# A nanobody against the helical face of GpW

A glutamate set among leucines and an alanine marked this site on GpW from Burkholderiales, placing a negative charge in an otherwise largely hydrophobic patch of helix.

Target sequence: MAGITLETAQAQLTLYLSAEAKVLSGQSYEIAGRKWTRANLAEIQAGIDLWNNRVKQLTERAAGRGRARTVVVAG

Starting nanobody (VHH): QVQLVESGGGLVQAGGSLRLSCAASGATSSIGAMTWFRQAPGKEREFVAAVRRGFILPTYLPSVKGRFTISRDNAKNTVYLQMSSLKPEDTAVYYCGGSTSPRGLLREDIDYWGQGTQVTVSS

Predicted starting complex, target first:
Amino acid sequence: MAGITLETAQAQLTLYLSAEAKVLSGQSYEIAGRKWTRANLAEIQAGIDLWNNRVKQLTERAAGRGRARTVVVAG
Amino acid sequence: QVQLVESGGGLVQAGGSLRLSCAASGATSSIGAMTWFRQAPGKEREFVAAVRRGFILPTYLPSVKGRFTISRDNAKNTVYLQMSSLKPEDTAVYYCGGSTSPRGLLREDIDYWGQGTQVTVSS
Repeated sequence: MAGITLETAQAQLTLYLSAEAKVLSGQSYEIAGRKWTRANLAEIQAGIDLWNNRVKQLTERAAGRGRARTVVVAG
Repeated sequence: QVQLVESGGGLVQAGGSLRLSCAASGATSSIGAMTWFRQAPGKEREFVAAVRRGFILPTYLPSVKGRFTISRDNAKNTVYLQMSSLKPEDTAVYYCGGSTSPRGLLREDIDYWGQGTQVTVSS
């Protein structure tokens, strides 16, 4: 997580969610004669898990690092 | 066992809005994902939107993104689908689905189904 900002992690999460939406909307969609559904979805969902967890960790770190000063800021 | 009951369907003119509800009861702590599907006559049931335990953002069928909003009230174990800018193509029976896995968004992954609620959009 060093060097990764909350904004970057949120952008990556959004990218993977967009990929998931395309696969779900085209569950019968074929590429090169193969149906791309569950196998592609599992890889996309692993990316969603990774970036969702990174967003949560970065949000917690920001709150923890600013405990004395930033905890009272409205969310 | 989980029971899902949809409500809020009806007849509405094109451009109108409806809010669907899916109330969950029973062993609801076992549900990782709550999903809306729809089935038009002569078509297969298709994914519309989902919310998942522990996830910040929902997932939407591209053709409804920007017009439909899925939301969740955890205290009531209820999921809502706010539909706006409705089109005749949105006419379908809408089903609420629940899966025990937060990854279970395919029709085959759904462990619990509601009975469905009819949405009819007239031109």

Residues are numbered sequentially along each chain, not by an antibody scheme. All structures and binding effects described here were inferred by computation, not observed.

In the starting model that glutamate, target Glu20, formed a salt bridge with binder Arg52. Other CDR2 residues reached from target Leu17 and Ala21 to Ile48, Asn52 and Lys56, while CDR3 met target Leu24, Arg38, Leu41, Gln45 and Asp49. Each mutant was built from and compared with the template, meaning the best design up to that point. All substitutions were in the binder.

1. The CDR2 mutant L57I underperformed the template in silico. Binder Leu57 had rested against target Leu17, and with isoleucine the complex could not be modelled reliably. The two side chains are equal in size, so the position of the branch may have mattered, although no dependable structure was available to show how.

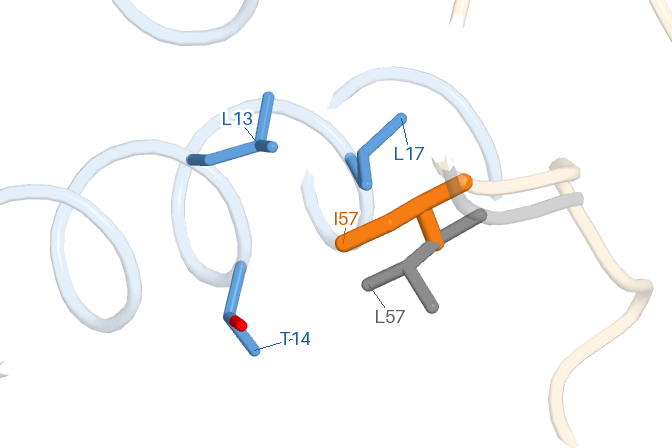
L57I beside target Leu13, Thr14 and Leu17, with the old side chain in gray, the new one in orange and target residues in blue. Each close-up shows one of several predicted models, with close polar atoms joined by dashes; only those that persist from model to model count as bonds in the text.

2. The CDR2 mutant T59V outperformed the template in silico and replaced it. Threonine had hydrogen-bonded to target Glu20 and touched Ala21, whereas valine lay against target Leu17 and Ala21. Exchanging a hydroxyl for a methyl kept the shape and probably suited this nonpolar patch, with binder Arg52 still available to pair with the glutamate.

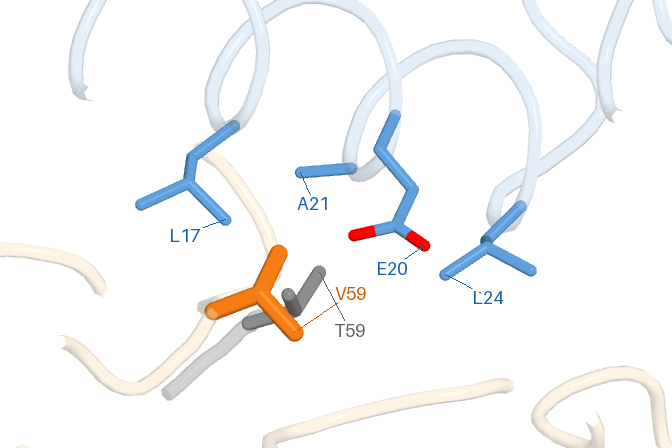
T59V with target Leu17, Glu20, Ala21 and Leu24.

3. With L105W in CDR3, the nanobody was expected to be a far weaker binder. Binder Leu105 had made a hydrophobic contact with target Leu24, but the mutant could not be placed on the target with confidence. The indole may have been too large for the space.

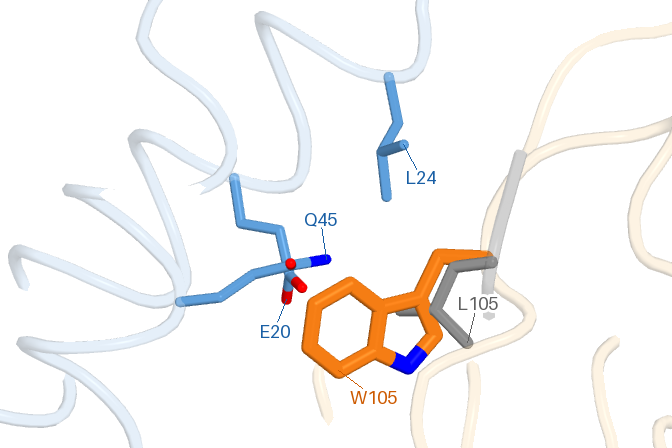
L105W near target Glu20, Leu24 and Gln45.

4. P58L in CDR2 and L105G in CDR3 together underperformed by a wide margin in silico. Binder Pro58 had only grazed target Leu17, while binder Leu105 had leaned on target Leu24. The mutant gave no trustworthy arrangement of the chains. Lost hydrophobic contact and looser loops were both plausible causes, and neither substitution could be singled out.

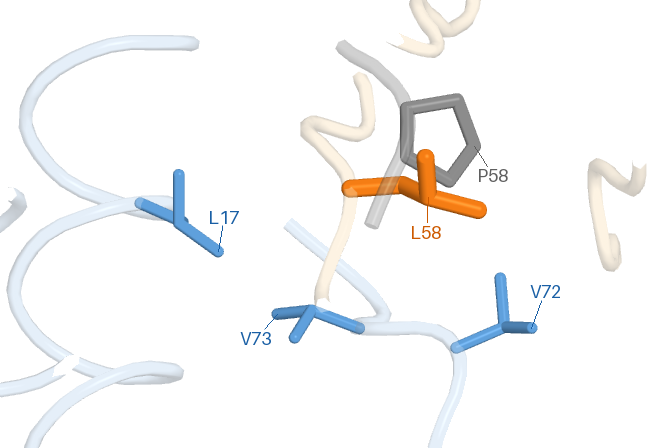
P58L with target Leu17, Val72 and Val73.

5. I56P, in CDR2, was expected to give a weaker binder. Binder Ile56 had hydrogen-bonded through its backbone to target Asn52 and set its side chain against target Val55 and Lys56. Proline held no consistent contact, and nearby binder Gly54 lost its backbone bonds to target Asn52 and Lys56, although binder Val59 reached target Leu24. Proline lacks an amide hydrogen and restricts the backbone, which probably disrupted this stretch of loop.

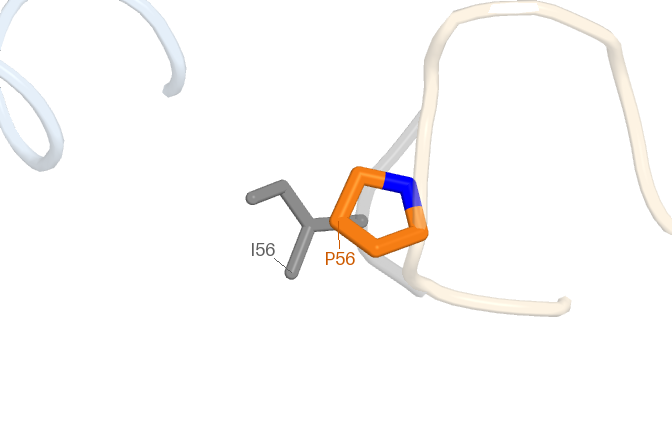
I56P, with the old binder laid onto the new pose and no target residue close enough to draw.

6. In silico, the CDR2 substitution R52K greatly underperformed the template. Lysine kept the salt bridge to target Glu20, and binder Phe55 and Leu106 added contacts with target Asp49 and Arg38, respectively. The contacts therefore did not explain the loss. Arginine's flat guanidinium group may have offered a hydrogen-bonding geometry that a lysine amine could not reproduce.

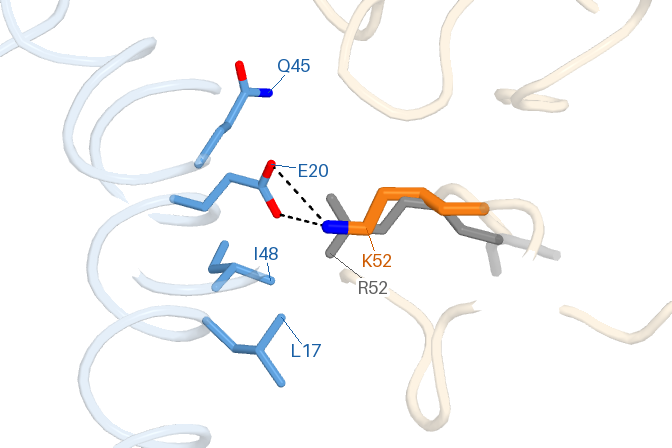
R52K among target Leu17, Glu20, Gln45 and Ile48.

7. The V59I mutant was expected to be a much weaker binder. Valine had touched target Leu17 and Ala21, while isoleucine met Glu20 and Ala21. The extra carbon may have crowded the glutamate, suggesting that this CDR2 position had room only for something as small as valine or threonine.

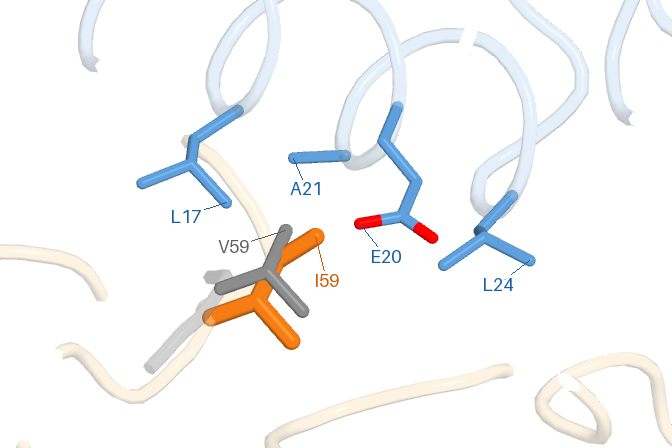
V59I beside target Leu17, Glu20, Ala21 and Leu24.

8. Combining R103F and L106F in CDR3 gave a mutant that underperformed in silico. Binder Phe103 kept arginine's backbone hydrogen bond and packing with target Gln45 but lost the salt bridge to Asp49. Binder Phe106 added target Val23 and Arg38 to leucine's contacts with Leu24 and Leu41. Losing the charge pair may have outweighed the wider contact, but the effects were not separated.

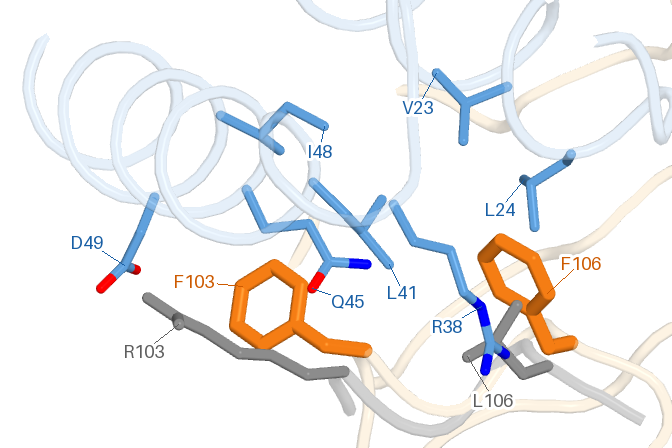
R103F and L106F with target Val23, Leu24, Arg38, Leu41, Gln45, Ile48 and Asp49.

9. I56L in CDR2, paired with L106V in CDR3, was expected to make a weaker binder. Leucine at 56 preserved the contacts with target Asn52, Val55 and Lys56. Valine at 106 gave up target Leu24 and Leu41 and touched Arg38 instead. That retreat from hydrophobic partners was a possible cause, though either substitution could have contributed.

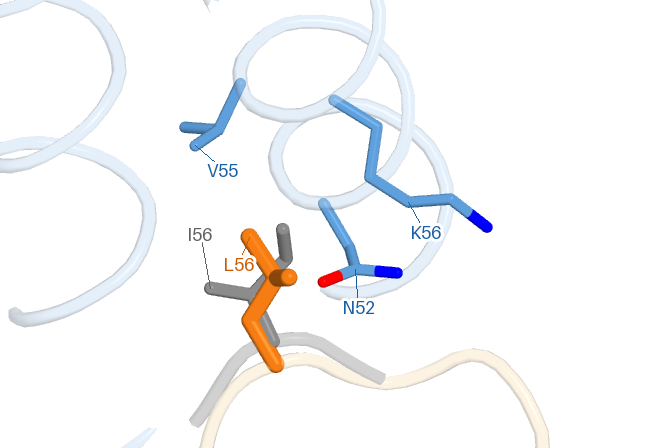
I56L against target Asn52, Val55 and Lys56.

10. G54E, in CDR2, underperformed heavily in silico. The backbone hydrogen bonds to target Asn52 and Lys56 persisted, and binder Phe55 and Ile56 gained contacts with target Asp49 and Leu13, respectively, none of which accounted for the result. The glutamate formed no salt bridge with the nearby lysine. The loop may have needed a backbone conformation that glycine adopts more easily.

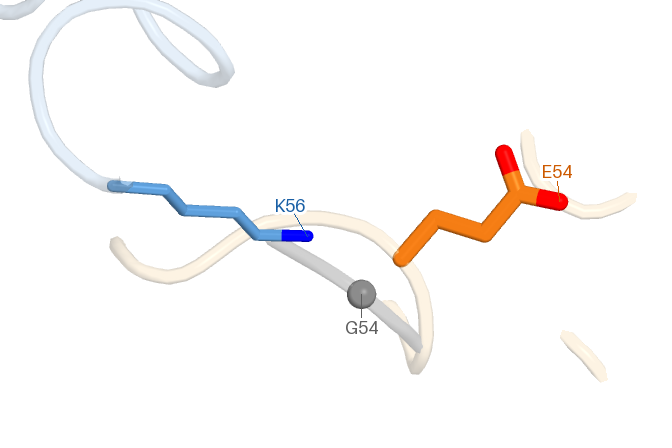
G54E next to target Lys56.

11. The CDR2 pair F55L and V59T performed about as well as the template in silico and was not kept. Leucine, like phenylalanine, lay against target Ile48 and Asn52. Threonine regained its hydrogen bond to target Glu20 and left Leu17. Binder Ile56, Arg103 and Leu106 also picked up target Leu13, Ala46 and Arg38, respectively. Since valine had earlier beaten threonine, a benefit at 55 may have offset a cost at 59.

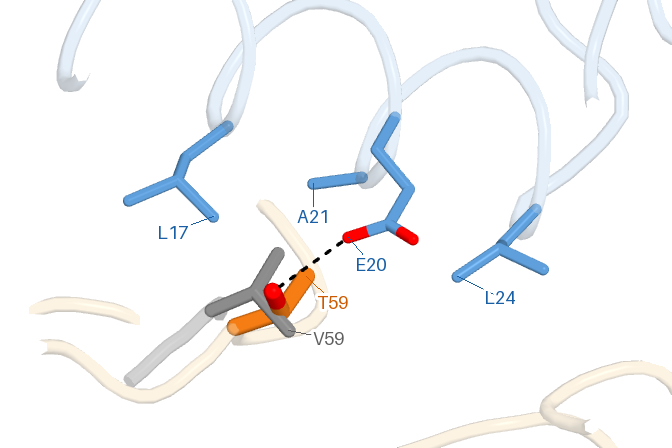
V59T with target Leu17, Glu20, Ala21 and Leu24.

12. With I56V, the nanobody was expected to be a stronger binder, and it became the template. Valine retained the backbone hydrogen bond to target Asn52 and the contact with Lys56, but no longer reached target Val55. The contacts offered no clear reason for the gain. A smaller branched side chain may have let CDR2 settle more comfortably.

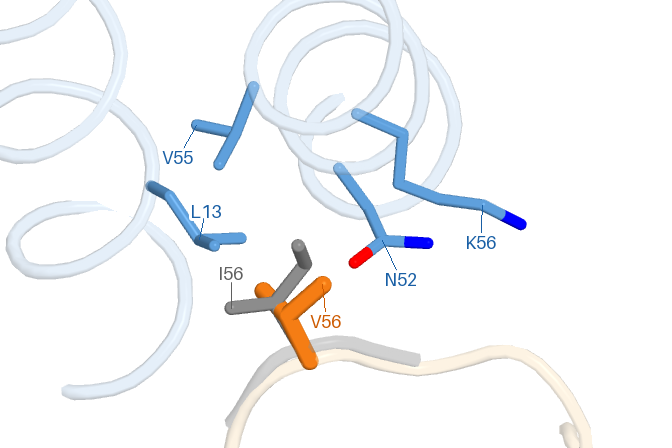
I56V near target Leu13, Asn52, Val55 and Lys56.

13. F55L in CDR2 and R103H in CDR3 together outperformed the template in silico, and both were carried forward. Binder Leu55 kept the contacts with target Ile48 and Asn52. Histidine lost arginine's backbone bond to target Gln45 but sat against Gln45 and Asp49, replacing the salt bridge to the aspartate with a hydrogen bond. Elsewhere, binder Glu108 gained a salt bridge to target Arg34, and binder Leu106 left target Leu24. The more compact side chains may have fitted better, but the credit belonged to the pair.

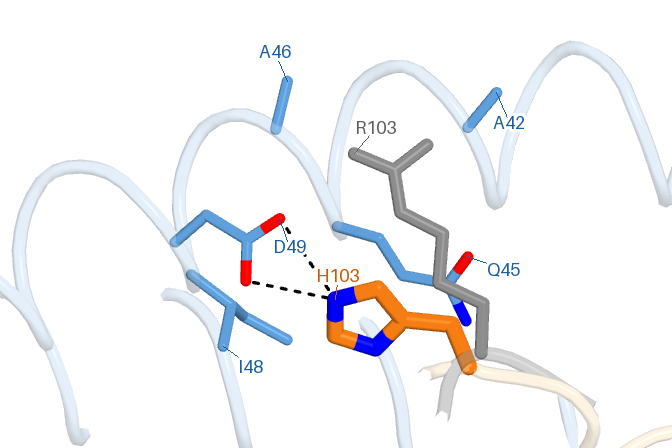
R103H among target Ala42, Gln45, Ala46, Ile48 and Asp49.

14. A mutant carrying V56I and P58A was expected to bind about as well as the template, which stayed in place. Isoleucine added target Leu13 and Val55 to valine's contacts, and alanine, like proline, only brushed target Leu17. The added contact brought no net gain, although opposing effects of these CDR2 substitutions could not be excluded.

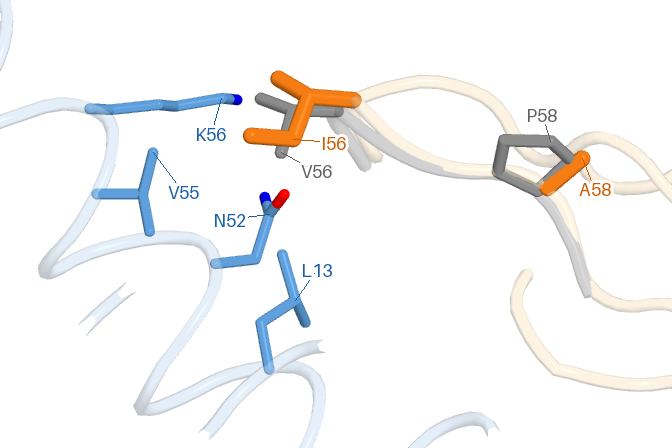
V56I and P58A with target Leu13, Asn52, Val55 and Lys56.

15. L55V in CDR2 with L106Y in CDR3 underperformed in silico. The new valine touched target Asn52 but lost Ile48. Tyrosine exchanged target Leu41 for Leu24 and Arg38, hydrogen-bonding to the latter. The salt bridges from binder Glu108 to target Arg34 and from binder Asp109 to target Arg38 disappeared. Poorer hydrophobic fit in either loop could have been responsible, as could the rearranged charges.

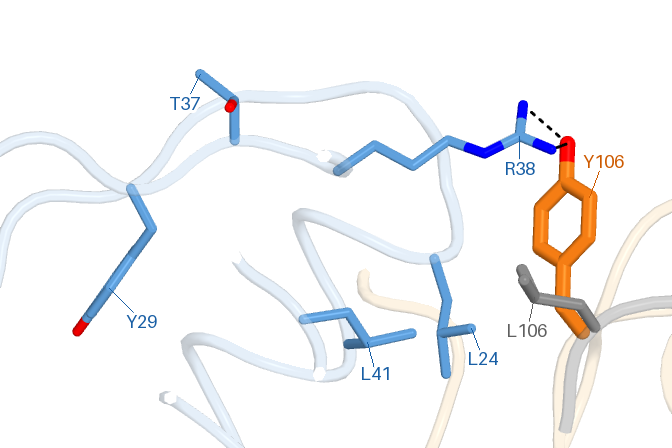
L106Y beside target Leu24, Tyr29, Thr37, Arg38 and Leu41.

16. The CDR3 substitution D109L left predicted binding essentially unchanged and was not adopted. Aspartate had paired with target Arg38, whereas leucine found no lasting partner. Binder Glu108 also lost its salt bridge to target Arg34, while binder Leu106 regained target Leu24. These charge pairs apparently contributed little, as is common near solvent, or the recovered packing compensated.

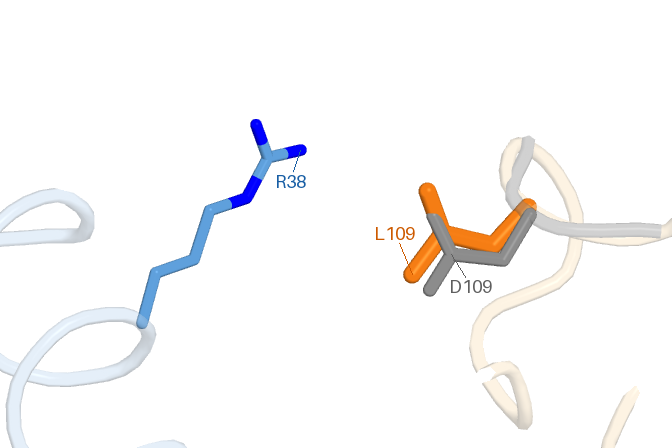
D109L near target Arg38.

17. R52S was expected to produce a far weaker binder. Arginine had supplied the salt bridge from CDR2 to target Glu20, and with serine no reliable complex emerged. Taken with the lysine mutant, this suggested that the site needed arginine's reach and shape, with positive charge alone being insufficient.

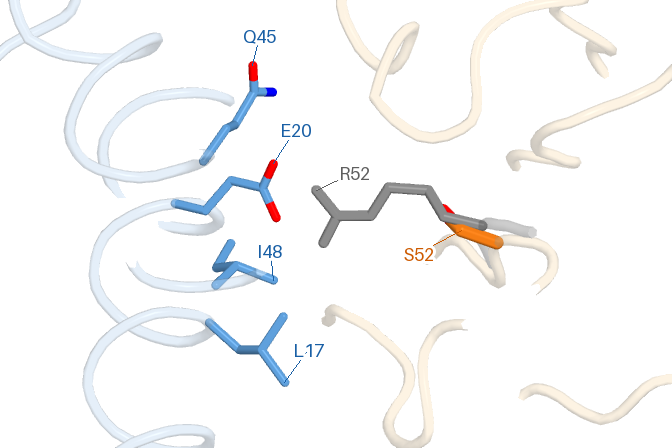
R52S with target Leu17, Glu20, Gln45 and Ile48.

18. In silico, H103T underperformed the template. Threonine stayed against target Gln45 and restored the backbone hydrogen bond to it, but lost histidine's packing and hydrogen bond with Asp49. Engaging that aspartate seemed to matter at this CDR3 position, consistent with the earlier phenylalanine mutant, which had also lost it.

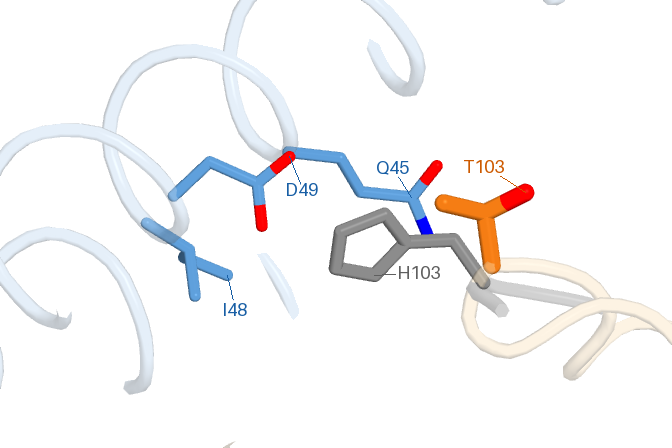
H103T beside target Gln45, Ile48 and Asp49.

19. The V56T mutant was expected to be a weaker binder. Valine had touched target Lys56 and bonded through its backbone to Asn52, but threonine made only glancing contact with the asparagine. Because the two side chains are similar in shape, the added polarity probably unsettled this part of CDR2.

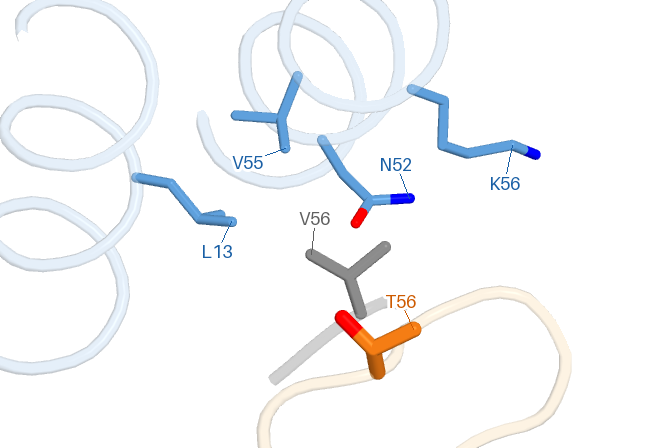
V56T with target Leu13, Asn52, Val55 and Lys56.

The best design overall was mutant 13, carrying F55L, I56V, T59V and R103H. It far outperformed the starting nanobody in silico, and its interface was predicted with confidence.

Final sequence: QVQLVESGGGLVQAGGSLRLSCAASGATSSIGAMTWFRQAPGKEREFVAAVRRGLVLPVYLPSVKGRFTISRDNAKNTVYLQMSSLKPEDTAVYYCGGSTSPHGLLREDIDYWGQGTQVTVSS

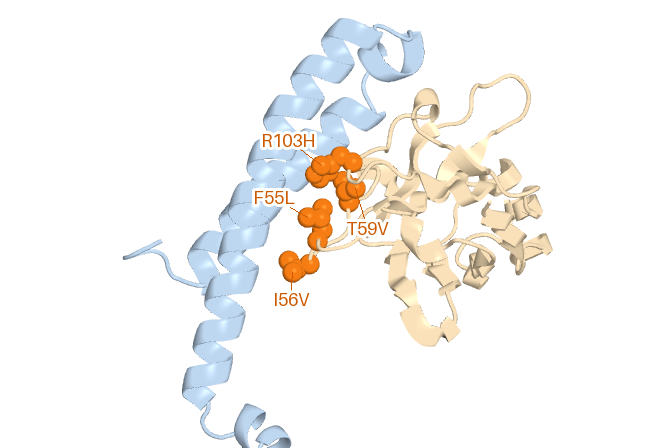
The whole final complex, with the target in pale blue, the binder in pale orange and side chains that differ from the start as orange spheres.

Against this face of GpW, the predictions favored arginine at binder position 52 to pair with target Glu20, and glycine at 54 in a loop whose backbone bonded to target Asn52 and Lys56. Around these they favored closely fitted aliphatic side chains: leucine at 55 against target Ile48, valine at 56 against Lys56, leucine at 57 against Leu13 and Leu17, and valine at 59 against Ala21. In CDR3 they favored a polar partner for target Asp49 at 103, such as histidine, and leucines at 105 and 106 against target Leu24 and Leu41. The evidence for positions 55 and 106 came only from paired substitutions. The acidic binder residues facing target Arg34 and Arg38 looked less important, and the framework contacts of binder Phe47, Leu61 and Pro62 went untested.

The predictions disfavored lysine or serine at binder position 52, glutamate at 54, proline or threonine at 56, isoleucine at 57 or 59, threonine at 103 and tryptophan at 105. Across the site, they favored a close match in size and shape over added bulk.